# Reshaping a minibinder against a DUF4352 protein

The target is a DUF4352 domain-containing protein from Bacillaceae. Its site combines a largely hydrophobic group of helices with a more polar surface of strands.

Target sequence: MSKKLMVTGIILSSLIFAGCSKENPEQAAAEEKPKAGQEQTEGKSQDFNPEEFVKEAGKHGMEWYIAEVAKLKPEEISQLEEYQKELEAKKLATYEEILKGAETKEATNDEGQKVIEYKMVNKFDHDFQFFQLAWTEGDGENYSQTADNVRAGQPFTLIVDPAFDKTLNDIDLSTLSLTGSE

The binder has 66 residues, arranged as an opening loop and two helices.

Starting design: MRRRRERLDEEKEMAILRERFYFGVVLILKKIQESGGGMSEEELRREFEEFMEESLEELKSKRRRR

Modelled complex:
Amino acid sequence: MSKKLMVTGIILSSLIFAGCSKENPEQAAAEEKPKAGQEQTEGKSQDFNPEEFVKEAGKHGMEWYIAEVAKLKPEEISQLEEYQKELEAKKLATYEEILKGAETKEATNDEGQKVIEYKMVNKFDHDFQFFQLAWTEGDGENYSQTADNVRAGQPFTLIVDPAFDKTLNDIDLSTLSLTGSE
Amino acid sequence: MRRRRERLDEEKEMAILRERFYFGVVLILKKIQESGGGMSEEELRREFEEFMEESLEELKSKRRRR
């Protein structure tokens, strides 16, 4: 059974529950009692801090996150969305910086084939559970190697290693990408 | 000693995609607000599933070159 399908179904059920409760006419009437329509709404909208929200969300699970996002005003949801996009853009840029800054070295694997070692440094200010270097070979198949438990600032090395009956020339280095999980 | 074919296991793949789930939550709740409750449960489910499928395809496309 696919974990992606099960997780998607659980998240979707929670989303529908939270969203329908908020958008129900009876719920909308109850929402109006606490109304964000206080005359200080602009000040309150500027008081929402998406960084603090995301940090707090990290202490909880997805069900908490759905419930709390469902309580946000439209402006606050937009602020959260923009912050998430900024985080993602910075993360992708940092992955690219790490990969482009790698010290590369030709080496030989146990079977006598040339490989490329990519020595990198975790340039994030926090630890990663793993980094993954991935690439595509001429057969269209995806390959990867991972480095586990890489602390902030720690160097790590990953190797682009061709399939047994291939060489580095069969690897499309333009497909090389670095990702990971904190 | 090293394996040439190292498949990313499902756990690591899900960990990499985790951020996309959080984006999907914001996406769907924003659509609910913008539609004023005009989207059905089936439409919302389709939107979320399409978002997650696109995220997976982007991961696969980045690893495959035509």
């Amino acid at each position: 059974m696919s974990k992606k399908l099960m997780v998607t179904g659980i998240i979707l059920s929670s989303l529908i529950f939270a969203g329908c409760s908020k958008e129900n006419p009876e719920q909308a009437a109850a929402e109006e009692k606490p109304k964000a329509g206080q005359e200080q709404t602009e000040g309150k909208s500027q008081d929402f801090n998406p960084e603090e929200f995301v940090k707090e969300a990290g202490k909880h699970g997805m069900e908490w996150y759905i419930a709390e996002v469902a309580k946000l005003k439209p402006e606050e949801i937009s602020q959260l969305e923009e912050y998430q996009k900024e985080l993602e853009a910075k993360k992708l840029a940092t992955y690219e910086e790490i990969l482009k800054g790698a010290e590369t070295k030709e080496a030989t694997n146990d079977e006598g084939q040339k490989v490329i070692e990519y020595k990198m440094v975790n340039k994030f200010d926090h630890d990663f559970q793993f980094f993954q270097l991935a690439w595509t070979e001429g057969d269209g198949e995806n390959y990867s190697q991972t480095a586990d438990n890489v602390r902030a600032g720690q160097p790590f090395t990953l190797i682009v290693d061709p399939a047994f009956d291939k060489t580095l020339n069969d690897i499309d280095l333009s497909t090389l990408s670095l990702t990971g999980s904190e | 000693m090293r394996r040439r074919r190292e498949r990313l296991d499902e756990e690591k793949e899900m960990a990499i995609l985790r951020e996309r789930f959080y984006f999907g939550v914001v996406l769907i709740l924003k659509k609910i607000q913008e539609s004023g409750g005009g989207m059905s449960e089936e439409e919302l489910r389709r939107e979320f599933e399409e978002f997650m499928e696109e995220s997976l395809e982007e991961l696969k496309s980045k690893r495959r070159r035509r």

All structures and binding effects here are computed, not measured. Each mutant is built on the running best and compared with it, and every change is to a binder residue.

## 1. R4->T + M14->D + L29->W

Loop residue R4 has no steady partner. In the first helix, M14 touches target K4 and V7, and L29 touches target L15, V69 and A70. The mutant ranks about level with the start and is dropped. W29 extends to target A18, G19 and I77, while D14 loses methionine's packing, so gain and loss may cancel.

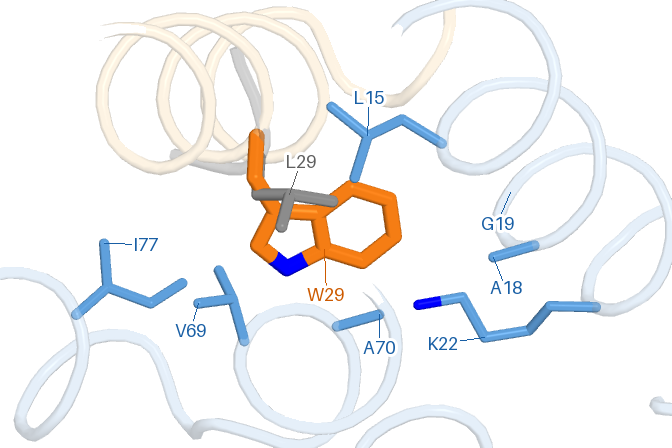
L29->W near target L15, V69 and A70, with the old side chain gray, the new one orange and target residues blue. Here and below, any dashes link polar atoms that lie close in one sampled model; the text follows the consensus of the predictions, so the two can differ.

## 2. I32->L + F48->Q + R63->S

I32 meets target G19. In the second helix, F48 lies against target T8, I11, L12 and L15, and R63 against target A134. The calculation disfavors this mutant. Q48 holds only target I11, and the other new residues make little contact. Putting a polar amide against a hydrophobic patch is a plausible cost.

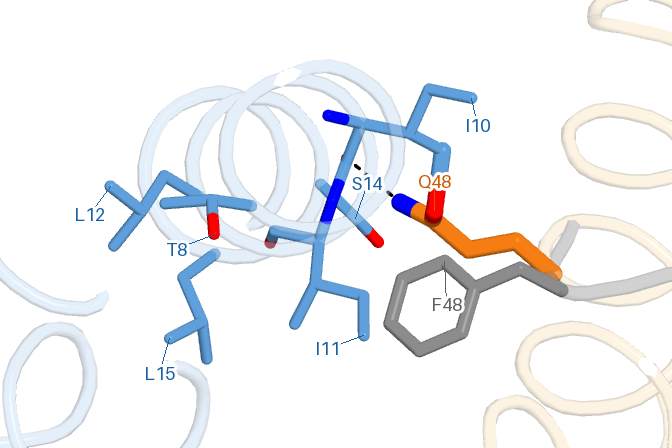
F48->Q beside target T8, I11, L12 and L15.

## 3. E6->Q + Q33->N + G37->H

E6 hydrogen-bonds through its backbone to target S144, Q33 bonds to the target L72 backbone, and G37 is free. The mutant ranks lower. The binder shifts, keeping the S144 bond but losing the L72 bond, perhaps because asparagine is too short.

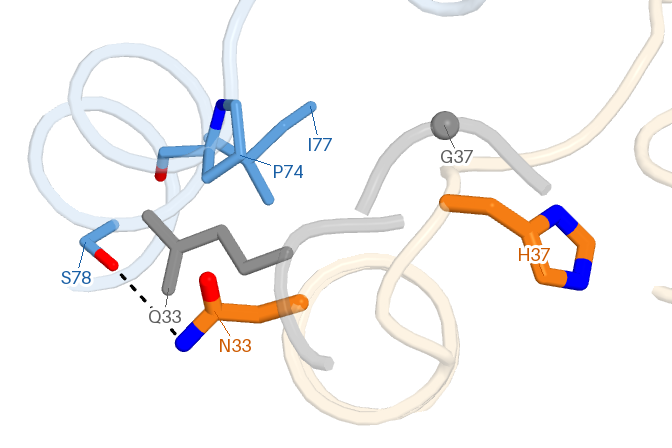
Q33->N + G37->H with target P74, I77 and S78, the old binder overlaid on the new pose.

## 4. K12->R + Y22->F + K62->L

K12 touches target F130 and T146 and pairs with target D148. Y22 meets target M62 and Y65, and K62 meets target S177. By the model, this mutant is less likely to bind. All those partners are retained, so the contacts do not explain the drop.

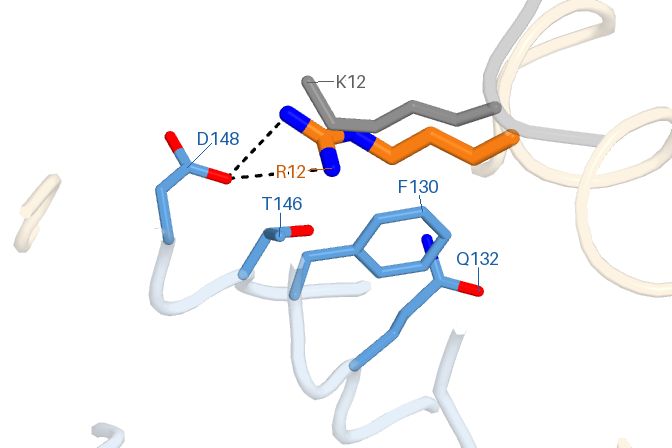
K12->R near target F130, T146 and D148.

## 5. R3->K + L8->V + F23->V

In the opening loop, R3 grazes target Q145 and L8 rests on target Q132. F23 covers target Q84, K85 and E88. The calculation favors this mutant, which becomes the running best. Binder K3 bonds to the target T146 backbone, V8 pairs backbones with target N142, and V23 keeps only target Q84. Better seating of the loop along the strand may be responsible, though no change is isolated.

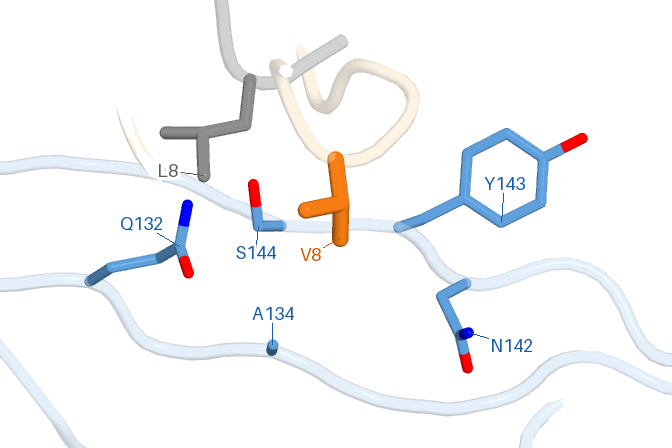
L8->V beside target Q132, N142 and Y143.

## 6. E19->I + L29->Q + K62->R

E19 forms a salt bridge with target K91, L29 sits among target L15, V69 and A70, and K62 makes only glancing contact. The mutant ranks far lower, and the model cannot place it reliably. Removing a charge pair while putting an amide in a hydrophobic pocket could explain this.

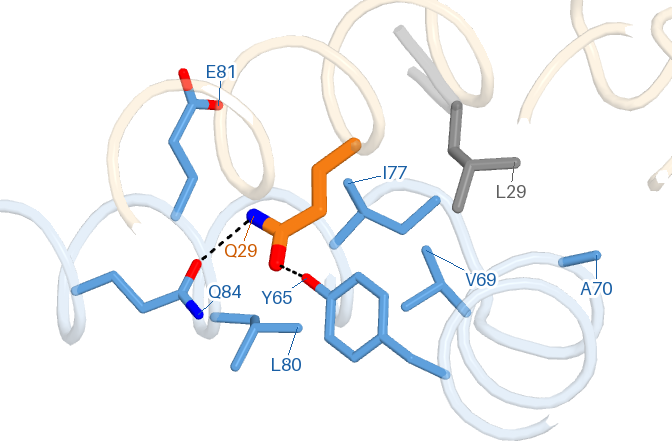
L29->Q with target V69, A70 and I77.

## 7. A15->S + I16->R + R63->A

A15 and I16 both lie on target F130, while R63 hydrogen-bonds to target Q132 and T136. This mutant is expected to be a much weaker binder. No dependable arrangement emerges, but the F130 ring probably suits nonpolar neighbors better at positions 15 and 16.

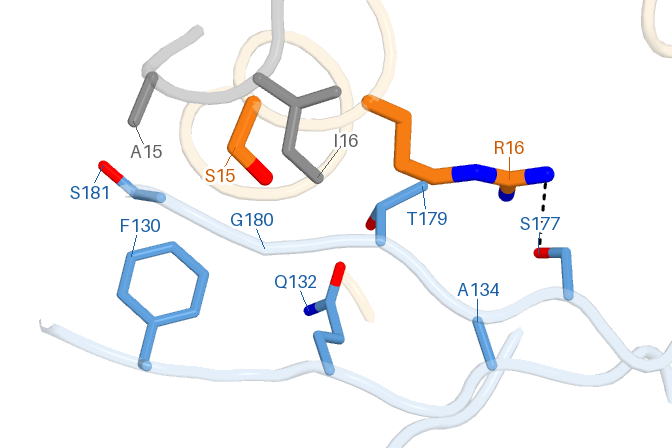
A15->S + I16->R near target F130, T179 and G180.

## 8. I16->K + I28->F + K62->N

I16 contacts target F130, T179 and G180, I28 contacts target L15, and K62 skims the surface. The changes are computed to be strongly unfavorable. K16 finds hydrogen bonds to target Q132 and T179, but the binder shifts, F28 has no steady partner, and V8 loses its backbone pairing. A positive charge at position 16 is again a suspect.

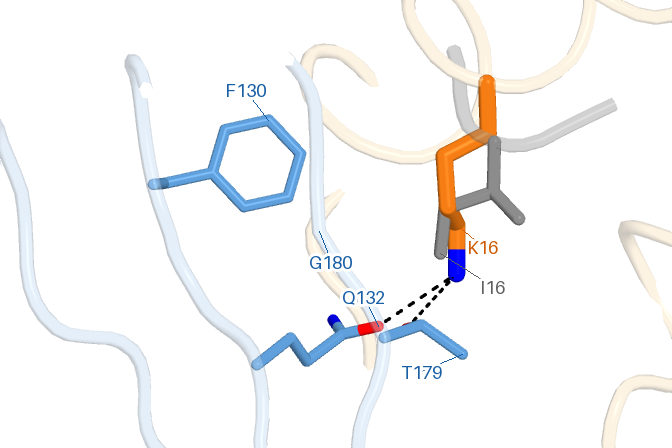
I16->K beside target F130, Q132 and T179.

## 9. E6->K + V26->S + I28->V

E6 pairs backbones with target S144, V26 touches target L80 and E81, and I28 touches target L15. The ranking is essentially unchanged, so the running best stays. In a shifted pose, S26 meets target Y65 and V28 loses contact. K6 keeps the S144 bond, presumably because it needs only the main chain.

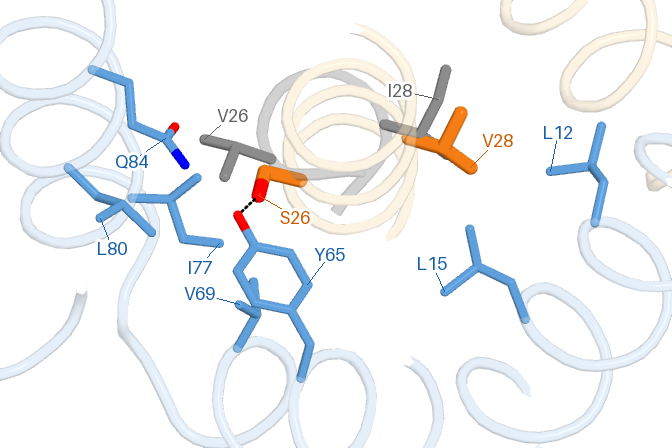
V26->S + I28->V with target L15, Y65 and L80.

## 10. K12->R + L29->M + R63->Q

K12 rests on target F130 and T146, L29 on target L15, V69 and A70, and R63 on the target strands. The mutant ranks higher and is carried forward. R12 makes a salt bridge to target D148 and M29 adds target I77, while Q63 largely lets go. Flexible methionine may fill the pocket better. Arginine's share is unclear, since it also appears in disfavored mutant 4.

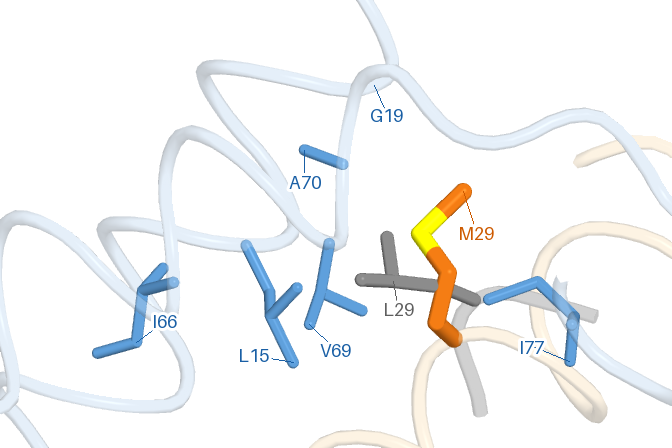
L29->M among target L15, V69, A70 and I77.

## 11. R2->H + Y22->V + I32->L

R2 is free, Y22 lies against target M62 and Y65, and I32 brushes target L15 and I16. Binding is less likely, by the model. V22 keeps target Y65 but loses M62, and binder V25 and M29 both leave target L15. Valine may be too short here, and it also suits helices poorly.

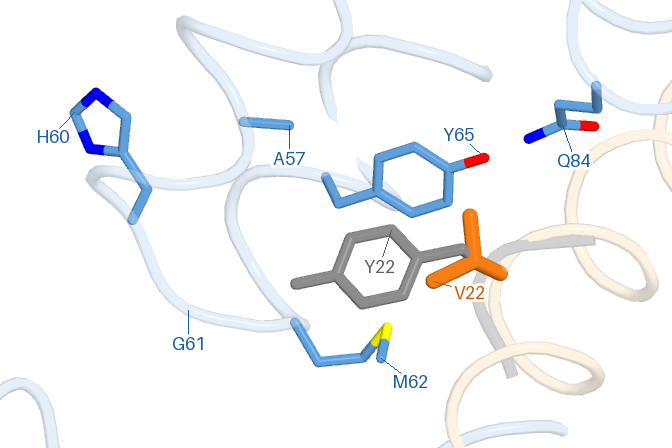
Y22->V near target M62, Y65 and Q84.

## 12. E19->D + V26->W + L59->N

E19 pairs with target K91, V26 fits against target L80, E81 and Q84, and L59 grazes target T179. The calculation strongly disfavors the mutant and gives no trustworthy placement. Tryptophan probably overcrowds position 26, and the shorter aspartate may struggle to reach target K91.

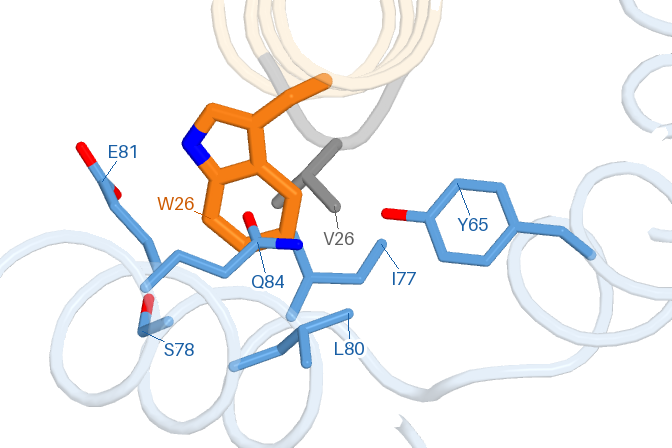
V26->W with target Y65, L80, E81 and Q84.

## 13. R18->Y + Y22->M + E41->D

R18 has no steady partner, Y22 touches target M62 and Y65, and E41 touches target I16. The mutant ranks about even and is not kept. Y18 gains packing and a hydrogen bond with target M62, M22 gives up M62, and D41 holds its contact. The exchange may roughly balance.

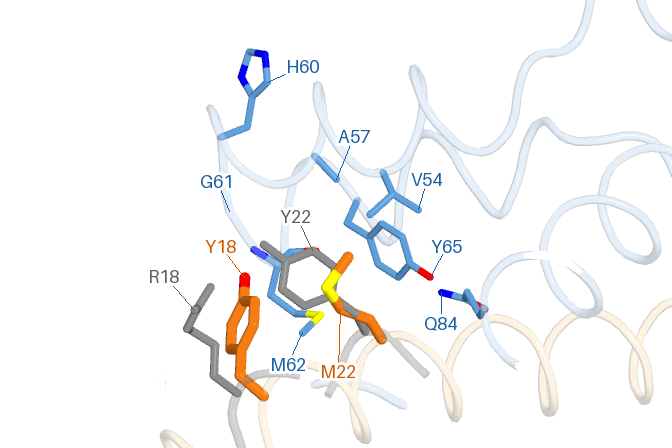
R18->Y + Y22->M beside target M62 and Y65.

## 14. F21->M + V25->F + K60->E

F21 contacts target V7 and I11, V25 nestles among target L15, Y65, I66 and V69, and K60 brushes target N142. A much weaker binder is expected. M21 moves to target T8 and M62, F25 trades target L15 and V69 for L12 and M62, and binder F48 loses target I11. A ring at position 25 may disrupt this closely fitted cluster.

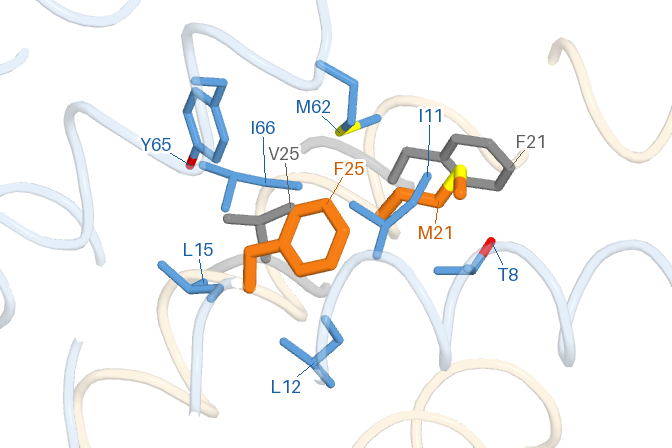
F21->M + V25->F among target I11, L12, M62 and Y65.

## 15. R12->I + S61->T + Q63->K

R12 lies on target F130 and T146 and pairs with target D148, while S61 and Q63 make little or no contact. The calculation shows no real preference, leaving the running best in place. I12 keeps the packing without the salt bridge, and the T61 backbone bonds to target N142. The bridge may be dispensable, or its loss compensated.

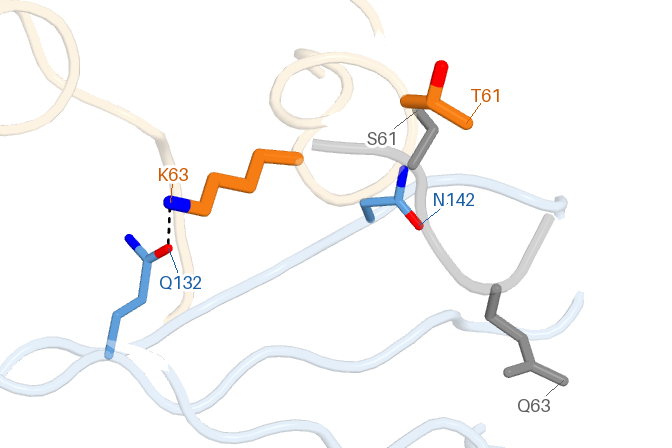
S61->T + Q63->K near target Q132 and N142, the old binder overlaid on the new pose.

## 16. R18->Y + V26->P + E41->D

R18 is unengaged, V26 meets target L80, E81 and Q84, and E41 meets target I16. This combination is computed to be favorable and becomes the running best. Y18 spans target V7, I11 and M62 and bonds to the M62 backbone. P26 fits against target Y65, L80 and E81, while D41 loosens.

Proline usually strains a helix, but its compact ring may suit this spot. Mutant 13 shares the other two changes without a gain, suggesting that either proline helps or Y18 pays off when Y22 is retained.

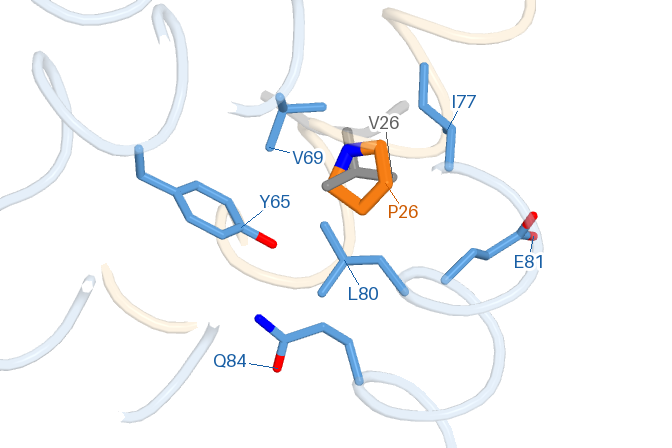
V26->P beside target Y65, L80 and E81.

## 17. M1->S + F21->L + M52->K

M1 is free, F21 touches target I11 and M62, and M52 touches target T8. The mutant ranks lower. L21 keeps the same partners, K52 nearly leaves target T8, and binder E11 loses its salt bridge to target K3. Reduced hydrophobic surface at positions 21 and 52 may be the cause.

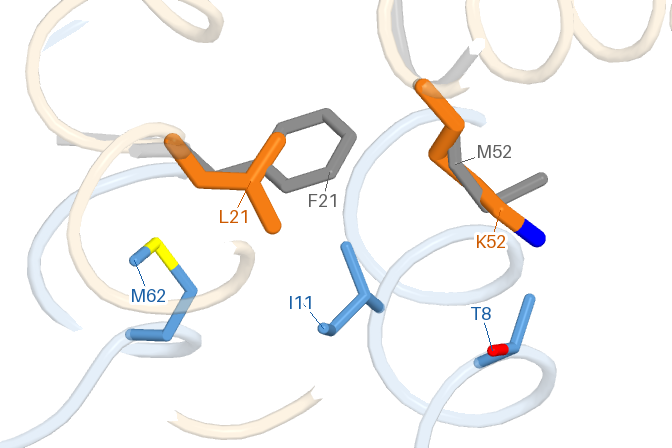
F21->L + M52->K with target T8, I11 and M62.

## What this target wants

The overall best is mutant 16, which ranks far above the start and has a confidently predicted interface. It carries R3->K + L8->V + K12->R + R18->Y + F23->V + V26->P + L29->M + E41->D + R63->Q.

Final design: MRKRRERVDEEREMAILYERFYVGVPLIMKKIQESGGGMSDEELRREFEEFMEESLEELKSKQRRR

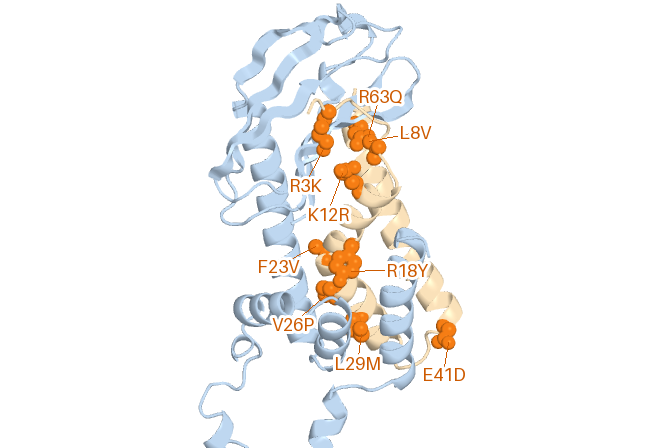
The final complex, with the target pale blue, the binder pale orange and side chains that differ from the start as orange spheres.

Because the changes come in groups, preferences at single positions are inferences. The predictions favor a hydrophobic face against the target helices: aromatics at binder positions 18, 21, 22 and 48, compact residues at 25 and 26, and a sizable nonpolar side chain such as methionine at 29. On the strand side, they favor nonpolar A15 and I16 over target F130, and an opening loop that pairs backbones with target N142 and S144.

Around that core, the favored design keeps salt bridges from binder E19, R20 and K30 to target K91, E88 and E81, and a Q33 long enough to reach the target L72 backbone. The predictions argue against positive charge at binder position 16, large rings at 25 or 26, polar amides at 29 or 48, and replacing E19 or F21.